# Minibinder mutants against a Bacillus helix-turn-helix transcriptional regulator

The target was a helix-turn-helix transcriptional regulator from Bacillus.

Target sequence: MTTLNVLEIGIRIRKMREQKLIKRDDFAESISTSVENLKRIENGNGLPSIELLVKISEKLNTSMESILLRDDNRNAELPSNMGVLISKLSPKGKKLLVNIANEIYKYETMSNTEE

Starting binder, the first reference: MAETIYLGLVEILERFDDASEETRFFVELSVRIILRIEYRAVKSEGRARRRLEALANAIYQHAKAYGRGVEEEAANN

The two are predicted to dock like this:
């Protein structure tokens, strides 16, 4: 079943392609998928695979998040000062940010210490 | 594994679409971070790719735990 989020993703892909004046057949060929699969995606009847999404974003010269995330009036901007930001967040929000930072730190230090 | 995380990201965005501004912010922030890592993973191979996929999965699990915590708090109020 098509959800609103999946439908909006398909609409965004179609609009971005049309804004660049790329025909659907040509676009499908350039990202190595069938015209039928591209129609399915653009009409909200399925998601592209992660591999295909990468190709779509590159061909449209945009980011994967620009395709997947809504860009609407929900403007929850955080202060530019990260220290002030962290001090003002809820306990759950602070924990998430710290956990993400720790995972990135572990990734970076393990990469530097592995043979 | 990348496809499983990817489908999970789409689900979590849908699930929290009408949540509080703070909740939506953290869900979207997590998704943005994970997608950037997945992009690098797709462009990588071998051990480098596997390590990036593991990083993305670890962050994804934290995002899921965050979402469950938010839902538990709402249910208890």
């Amino acid at each position: 079943m098509t959800t609103l989020n999946v439908l909006e993703i398909g609409i965004r892909i179609r609009k971005m392609r049309e804004q660049k004046l790329i025909k659907r057949d040509d676009f499908a060929e350039s990202i190595s998928t069938s015209v039928e699969n591209l129609k399915r995606i653009e009409n909200g009847n399925g998601l592209p695979s992660i591999e295909l999404l990468v190709k779509i974003s590159e061909k449209l010269n945009t980011s994967m998040e620009s395709i997947l995330l809504r860009d609407d009036n929900r403007n929850a901007e955080l202060p530019s000062n990260m220290g002030v930001l962290i001090s003002k967040l809820s306990p759950k929000g602070k924990k998430l940010l710290v956990n993400i930072a720790n995972e990135i730190y572990k990734y970076e230090t393990m990469s530097n210490t592995e043979e | 594994m990348a496809e499983t995380i990817y489908l999970g990201l789409v689900e979590i965005l849908e699930r929290f679409d009408d949540a509080s501004e703070e909740t939506r912010f953290f869900v979207e922030l997590s998704v943005r971070i994970i997608l950037r890592i997945e992009y690098r993973a797709v462009k990588s191979e071998g051990r480098a790719r596997r390590r990036l996929e593991a990083l993305a999965n670890a962050i994804y699990q934290h995002a899921k735990a965050y979402g469950r915590g938010v839902e538990e708090e709402a249910a208890n109020n």

All structures and outcomes here reflect a computational model's picture of the interface, and none was measured in the lab.

## 1. V10H

V10H was predicted to be neutral and was not kept. In binder helix 1, Val10 had rested against target Leu47, whereas histidine only grazed target Leu4. Binder Tyr6 picked up Leu47, which may have offset the loss.

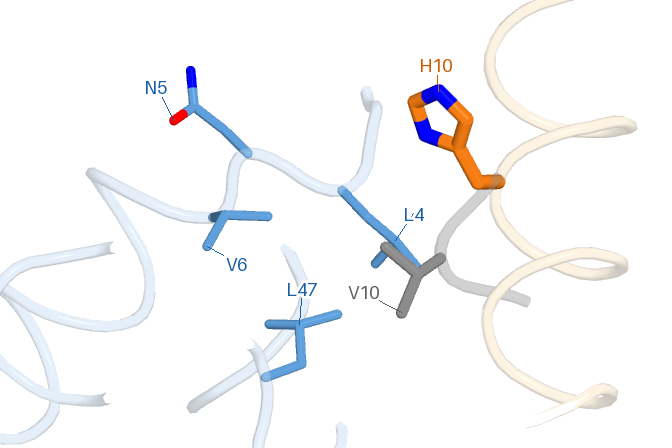
V10H near target Leu4, Asn5, Val6 and Leu47, with the old side chain gray, the new one orange and target residues blue. These views use one predicted model apiece and draw its polar contacts as dashes; the text goes by what most predictions agree on, which may be fewer bonds.

## 2. V42L

V42L left predicted affinity about the same, so the reference stood. The helix 2 valine had touched target Glu51 and Val54, and the longer leucine met target Ile50 instead, apparently an even exchange of nonpolar contact.

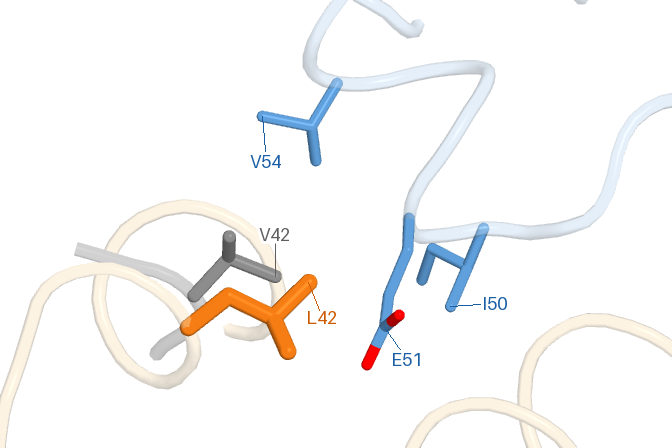
V42L with target Ile50, Glu51 and Val54.

## 3. A19S

A19S was neutral in the prediction and was set aside. Neither alanine nor serine at this binder loop position made a lasting contact with the target, which probably explains why adding a hydroxyl mattered little.

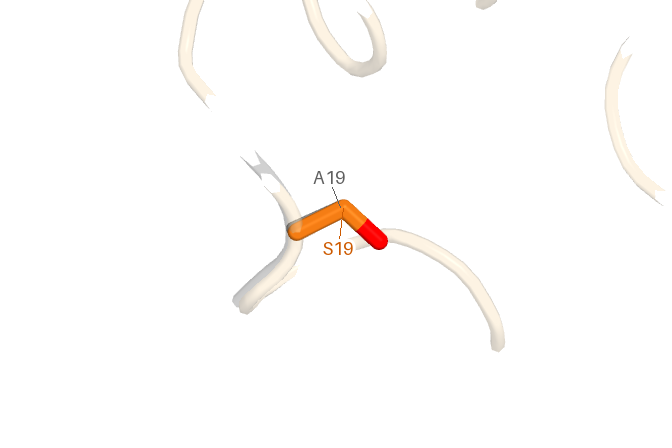
A19S, with no target residue close enough to draw.

## 4. L35R

L35R was predicted to be strongly deleterious and was dropped. Leu35, in binder helix 2, had nestled against target Met64, Glu65 and Leu68. The mutant could not be placed reliably on the target. A long, charged side chain plausibly fitted this largely nonpolar patch poorly, despite the nearby glutamate.

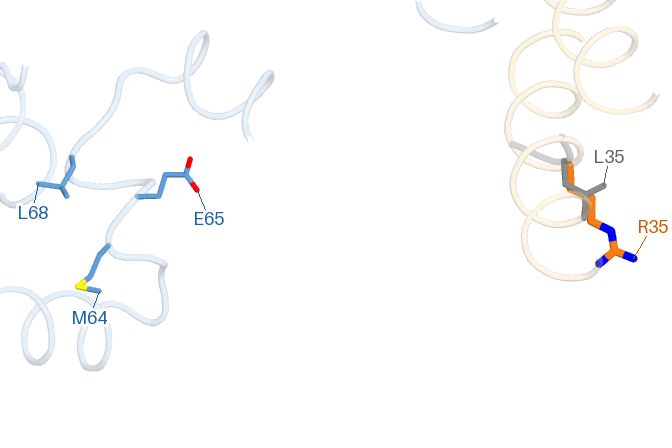
L35R with target Met64, Glu65 and Leu68.

## 5. R51L

With R51L, predicted affinity was far lower, and arginine stayed. From binder helix 3, Arg51 had lain against target Tyr107 and Ser111, hydrogen-bonded to Ser111 and the Tyr107 backbone, and formed a salt bridge with target Glu114. Leucine's side chain cannot make such polar bonds, but no dependable complex emerged to show whether their loss or leucine itself was responsible.

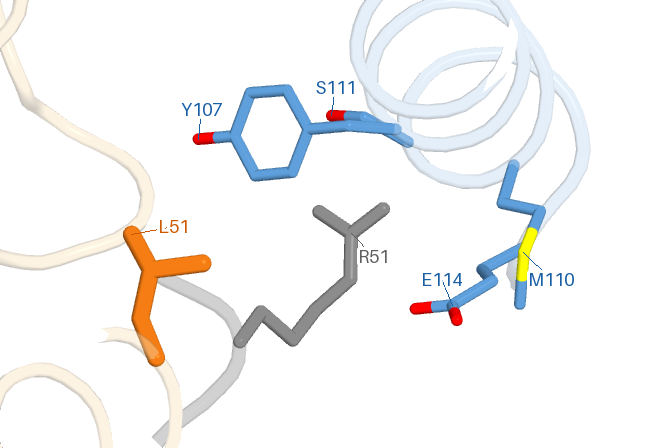
R51L laid onto the earlier design's pose, with target Tyr107, Met110, Ser111 and Glu114.

## 6. E14D

E14D made no appreciable difference to predicted affinity and was not adopted. Glu14 in binder helix 1 had touched target Asn5. The shorter aspartate preserved both that contact and the negative charge, and also met target Thr3.

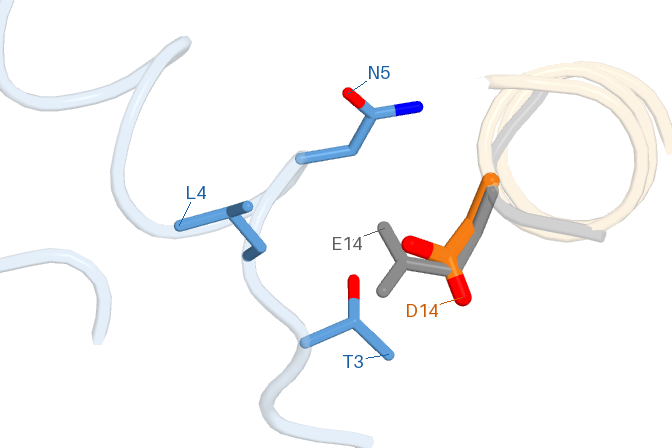
E14D with target Thr3, Leu4 and Asn5.

## 7. L7R

L7R was predicted to be beneficial, and this mutant became the reference. Leu7 in binder helix 1 had only brushed target Leu47, while arginine settled against it, perhaps because its long aliphatic stem reached farther and let the charged tip stay in water. Binder Tyr6 also gained contact with Leu47, and binder Arg47 packed against target Glu114.

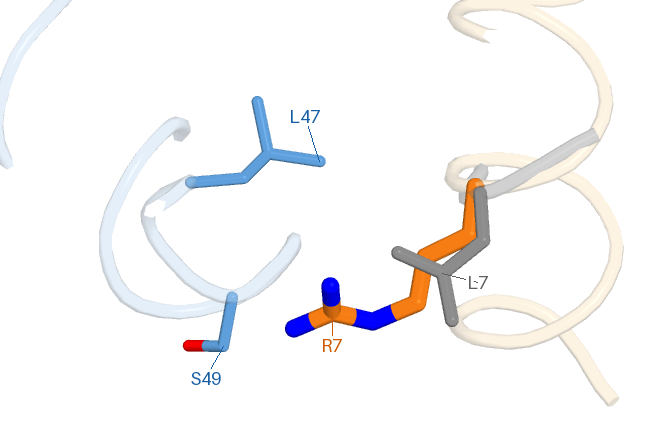
L7R with target Leu47 and Ser49.

## 8. Y6F

Y6F lowered predicted affinity and was discarded. Tyr6 in binder helix 1 had sat among target Leu47, Pro48, Ser49, Ile50, Leu53 and Leu68, with a hydrogen bond to the Pro48 backbone. Phenylalanine, lacking the hydroxyl, lost that bond and the Ser49 and Ile50 contacts, and binder Glu3 lost its hydrogen bond to the Ile50 backbone. The contacts alone did not establish what caused the decline.

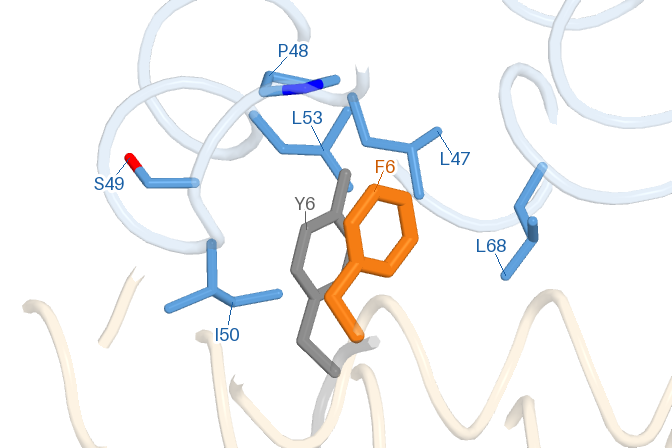
Y6F with target Leu47, Pro48, Ser49, Ile50, Leu53 and Leu68.

## 9. L35A

L35A was predicted to be neutral, and leucine was retained. Alanine still touched target Met64 and Glu65 but fell short of Leu68, while binder Glu28 and Val31 gained contact with target Leu69. This tolerance suggests that L35R had suffered from arginine's charge or length more than from the removal of leucine.

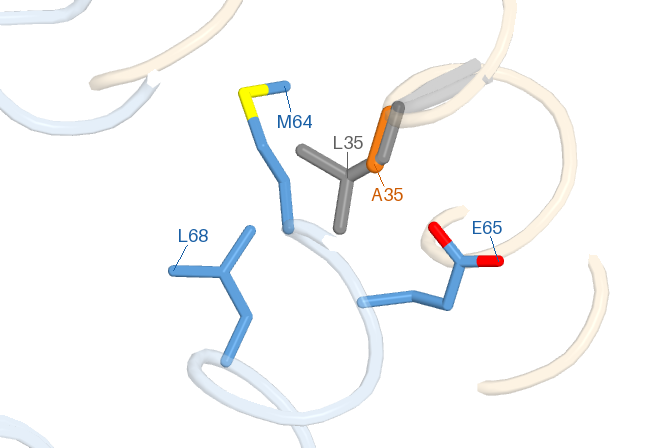
L35A with target Met64, Glu65 and Leu68.

## 10. R36H

The R36H mutation was predicted to be deleterious and was not kept. Arg36 in binder helix 2 had formed a salt bridge with target Glu65. Histidine, shorter and mostly uncharged, found no stable partner on the target, so the missing charge pair was the likely cost.

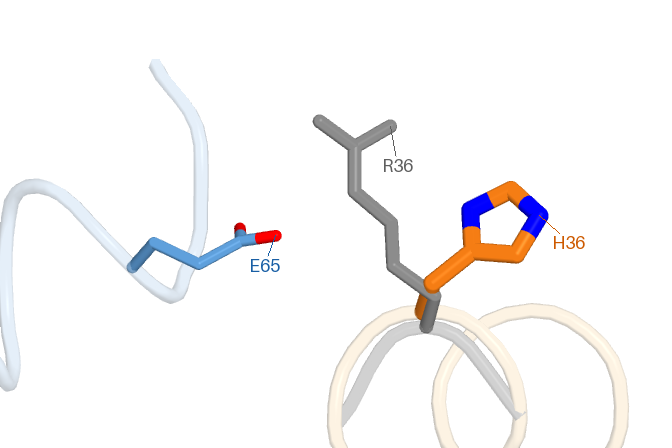
R36H with target Glu65.

## 11. V10I

For V10I, predicted affinity was essentially unchanged, and valine stayed. Isoleucine preserved the binder's contact with target Leu47 and extended to target Leu68, but the extra nonpolar surface brought no evident advantage.

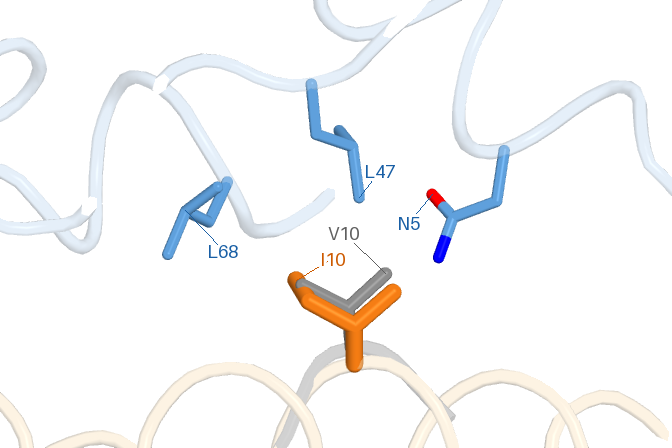
V10I with target Asn5, Leu47 and Leu68.

## 12. Y6M

Y6M came out neutral in the prediction and was not carried forward. Methionine retained most of tyrosine's packing but gave up target Leu47 and the hydrogen bond to target Pro48. Binder Glu3 again lost its bond to target Ile50, so these hydrogen bonds alone could not explain Y6F. The flexible side chain may have adapted to the site better than phenylalanine's rigid ring.

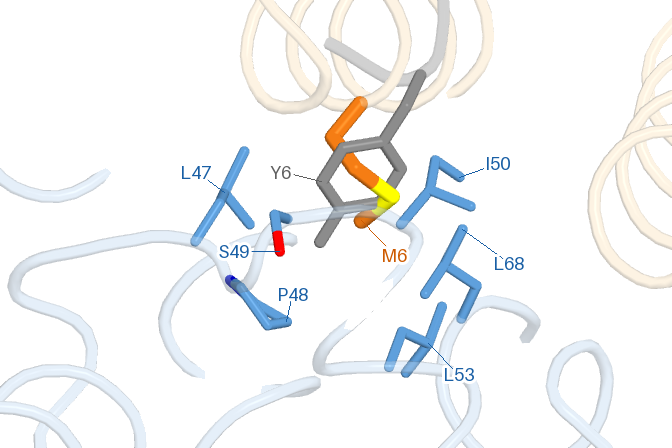
Y6M with target Leu47, Pro48, Ser49, Ile50, Leu53 and Leu68.

## 13. L52Y

L52Y was predicted to be neutral, leaving the reference in place. Both leucine and tyrosine at this helix 3 position leaned on target Tyr107, and the ring found no additional partner. Elsewhere, binder Arg47 lost its salt bridge to target Glu114 without an evident net penalty.

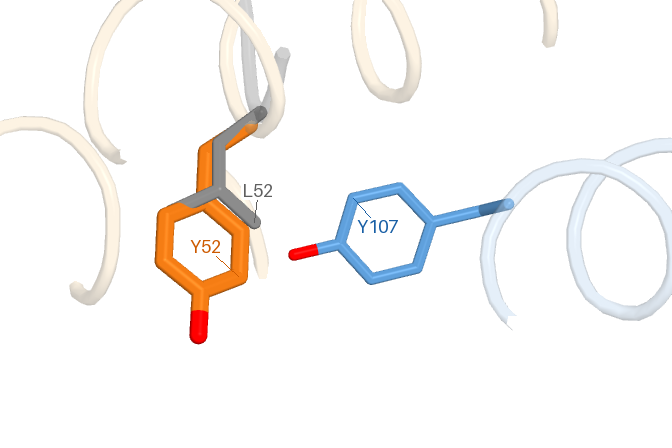
L52Y with target Tyr107.

## 14. D17R

With D17R, predicted affinity was higher, and the mutation joined L7R in the reference. Asp17, in a binder loop, had formed a salt bridge with target Arg70. Arginine instead paired with target Glu8, hydrogen-bonded to target Asn5 and rested on target Leu4, while binder Leu13 and Glu14 gained hydrogen bonds to Asn5. This network apparently outweighed the positive charge now close to Arg70.

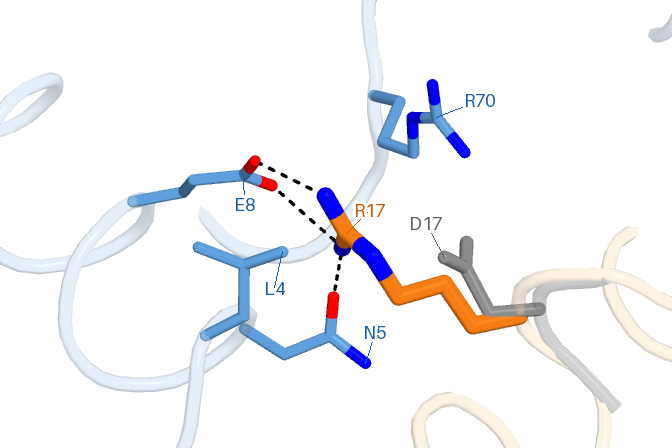
D17R with target Leu4, Asn5, Glu8 and Arg70.

## 15. F26L

F26L was predicted to be beneficial and was added to the reference. Phe26 in binder helix 2 had contacted target Leu89, Gly93, Leu96 and Leu97. Leucine kept all but Leu96, and binder Glu22 gained contact with Leu89. The smaller side chain may have seated more comfortably on this nonpolar surface, though the contacts did not clearly explain the gain.

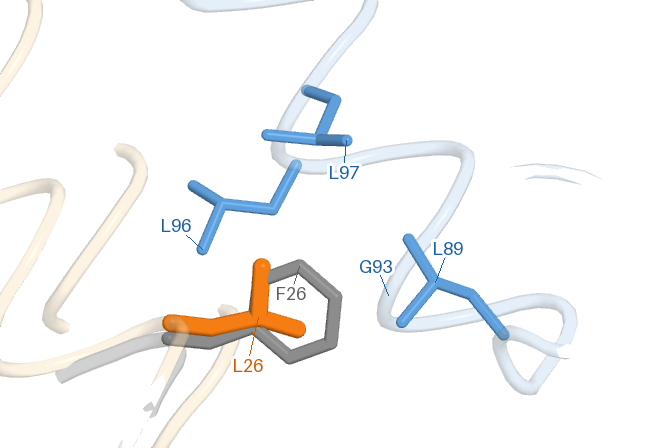
F26L with target Leu89, Gly93, Leu96 and Leu97.

## 16. R51S

R51S had little effect on predicted affinity and was not adopted. In this reference, binder Arg51 had touched target Tyr107, Met110 and Ser111 and bonded to the Tyr107 backbone, but no longer paired with target Glu114. Serine merely skimmed Tyr107. The contrast with R51L may reflect a preference for polar side chains here, although the two mutants came from different references.

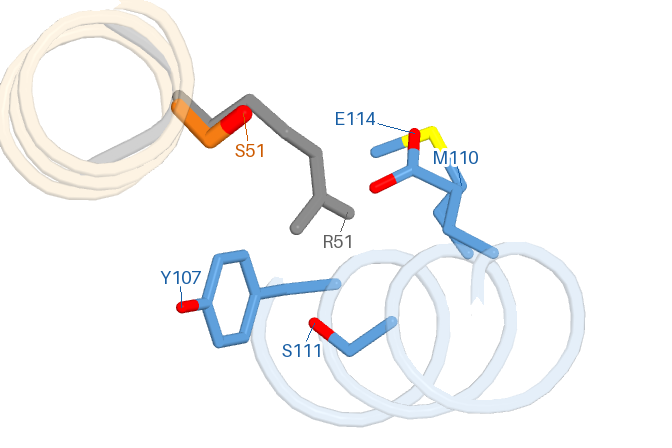
R51S with target Tyr107, Met110, Ser111 and Glu114.

## 17. E22D

The prediction for E22D was neutral, and glutamate remained. Glu22 in binder helix 2 had touched target Leu89 and Ser90 and hydrogen-bonded to the side chain and backbone of Ser90. The shorter aspartate made only glancing contact with target Lys88, suggesting that those bonds contributed little overall.

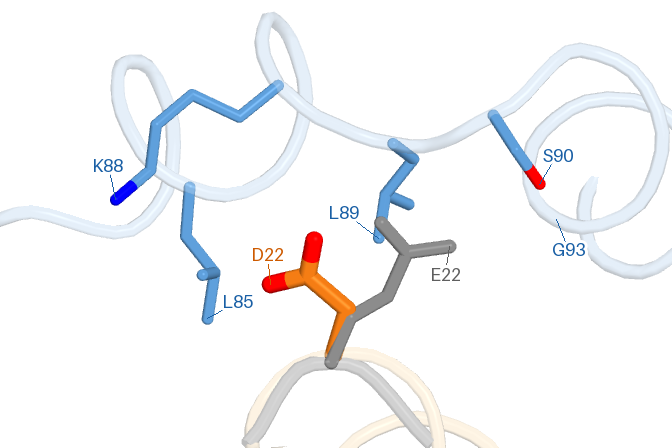
E22D with target Leu85, Lys88, Leu89, Ser90 and Gly93.

## 18. Y6L

Y6L was predicted to be neutral, so tyrosine was retained. Leucine stayed against target Pro48, Leu53 and Leu68 but lost target Leu47, Ser49 and Ile50, along with the backbone hydrogen bond. As with methionine, aliphatic packing seemed sufficient, and the poorer result for phenylalanine remained unexplained by the contacts.

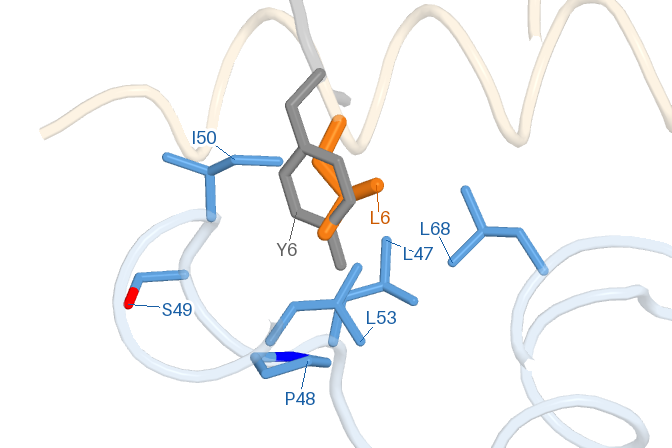
Y6L with target Leu47, Pro48, Ser49, Ile50, Leu53 and Leu68.

## The final design and what the predictions favored

The best design carried L7R, D17R and F26L. Its interface was modelled with confidence, and its predicted affinity was far higher than that of the starting binder.

Final sequence: MAETIYRGLVEILERFRDASEETRFLVELSVRIILRIEYRAVKSEGRARRRLEALANAIYQHAKAYGRGVEEEAANN

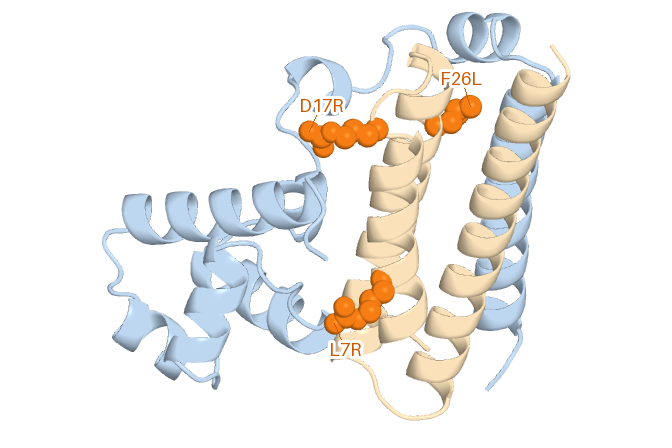
The final complex, with the target pale blue, the binder pale orange and side chains that differ from the start as orange spheres.

The predictions favored nonpolar packing supported by well-placed arginines. On the binder, that meant arginine at position 7 against target Leu47, at 17 beside target Asn5 and Glu8, and at 36 opposite target Glu65. Leucine was preferred to phenylalanine at binder position 26, facing target Leu89, Gly93 and Leu97.

Among the other binder positions at the interface, 6 accepted tyrosine, methionine or leucine, 35 accepted nonpolar leucine or alanine, and 51 accepted polar arginine or serine. Extra bulk at 10, 42 or 52 and shorter acids at 14 or 22 offered no predicted gain. The substitutions to avoid were phenylalanine at 6, histidine at 36 and, above all, arginine at 35 and leucine at 51.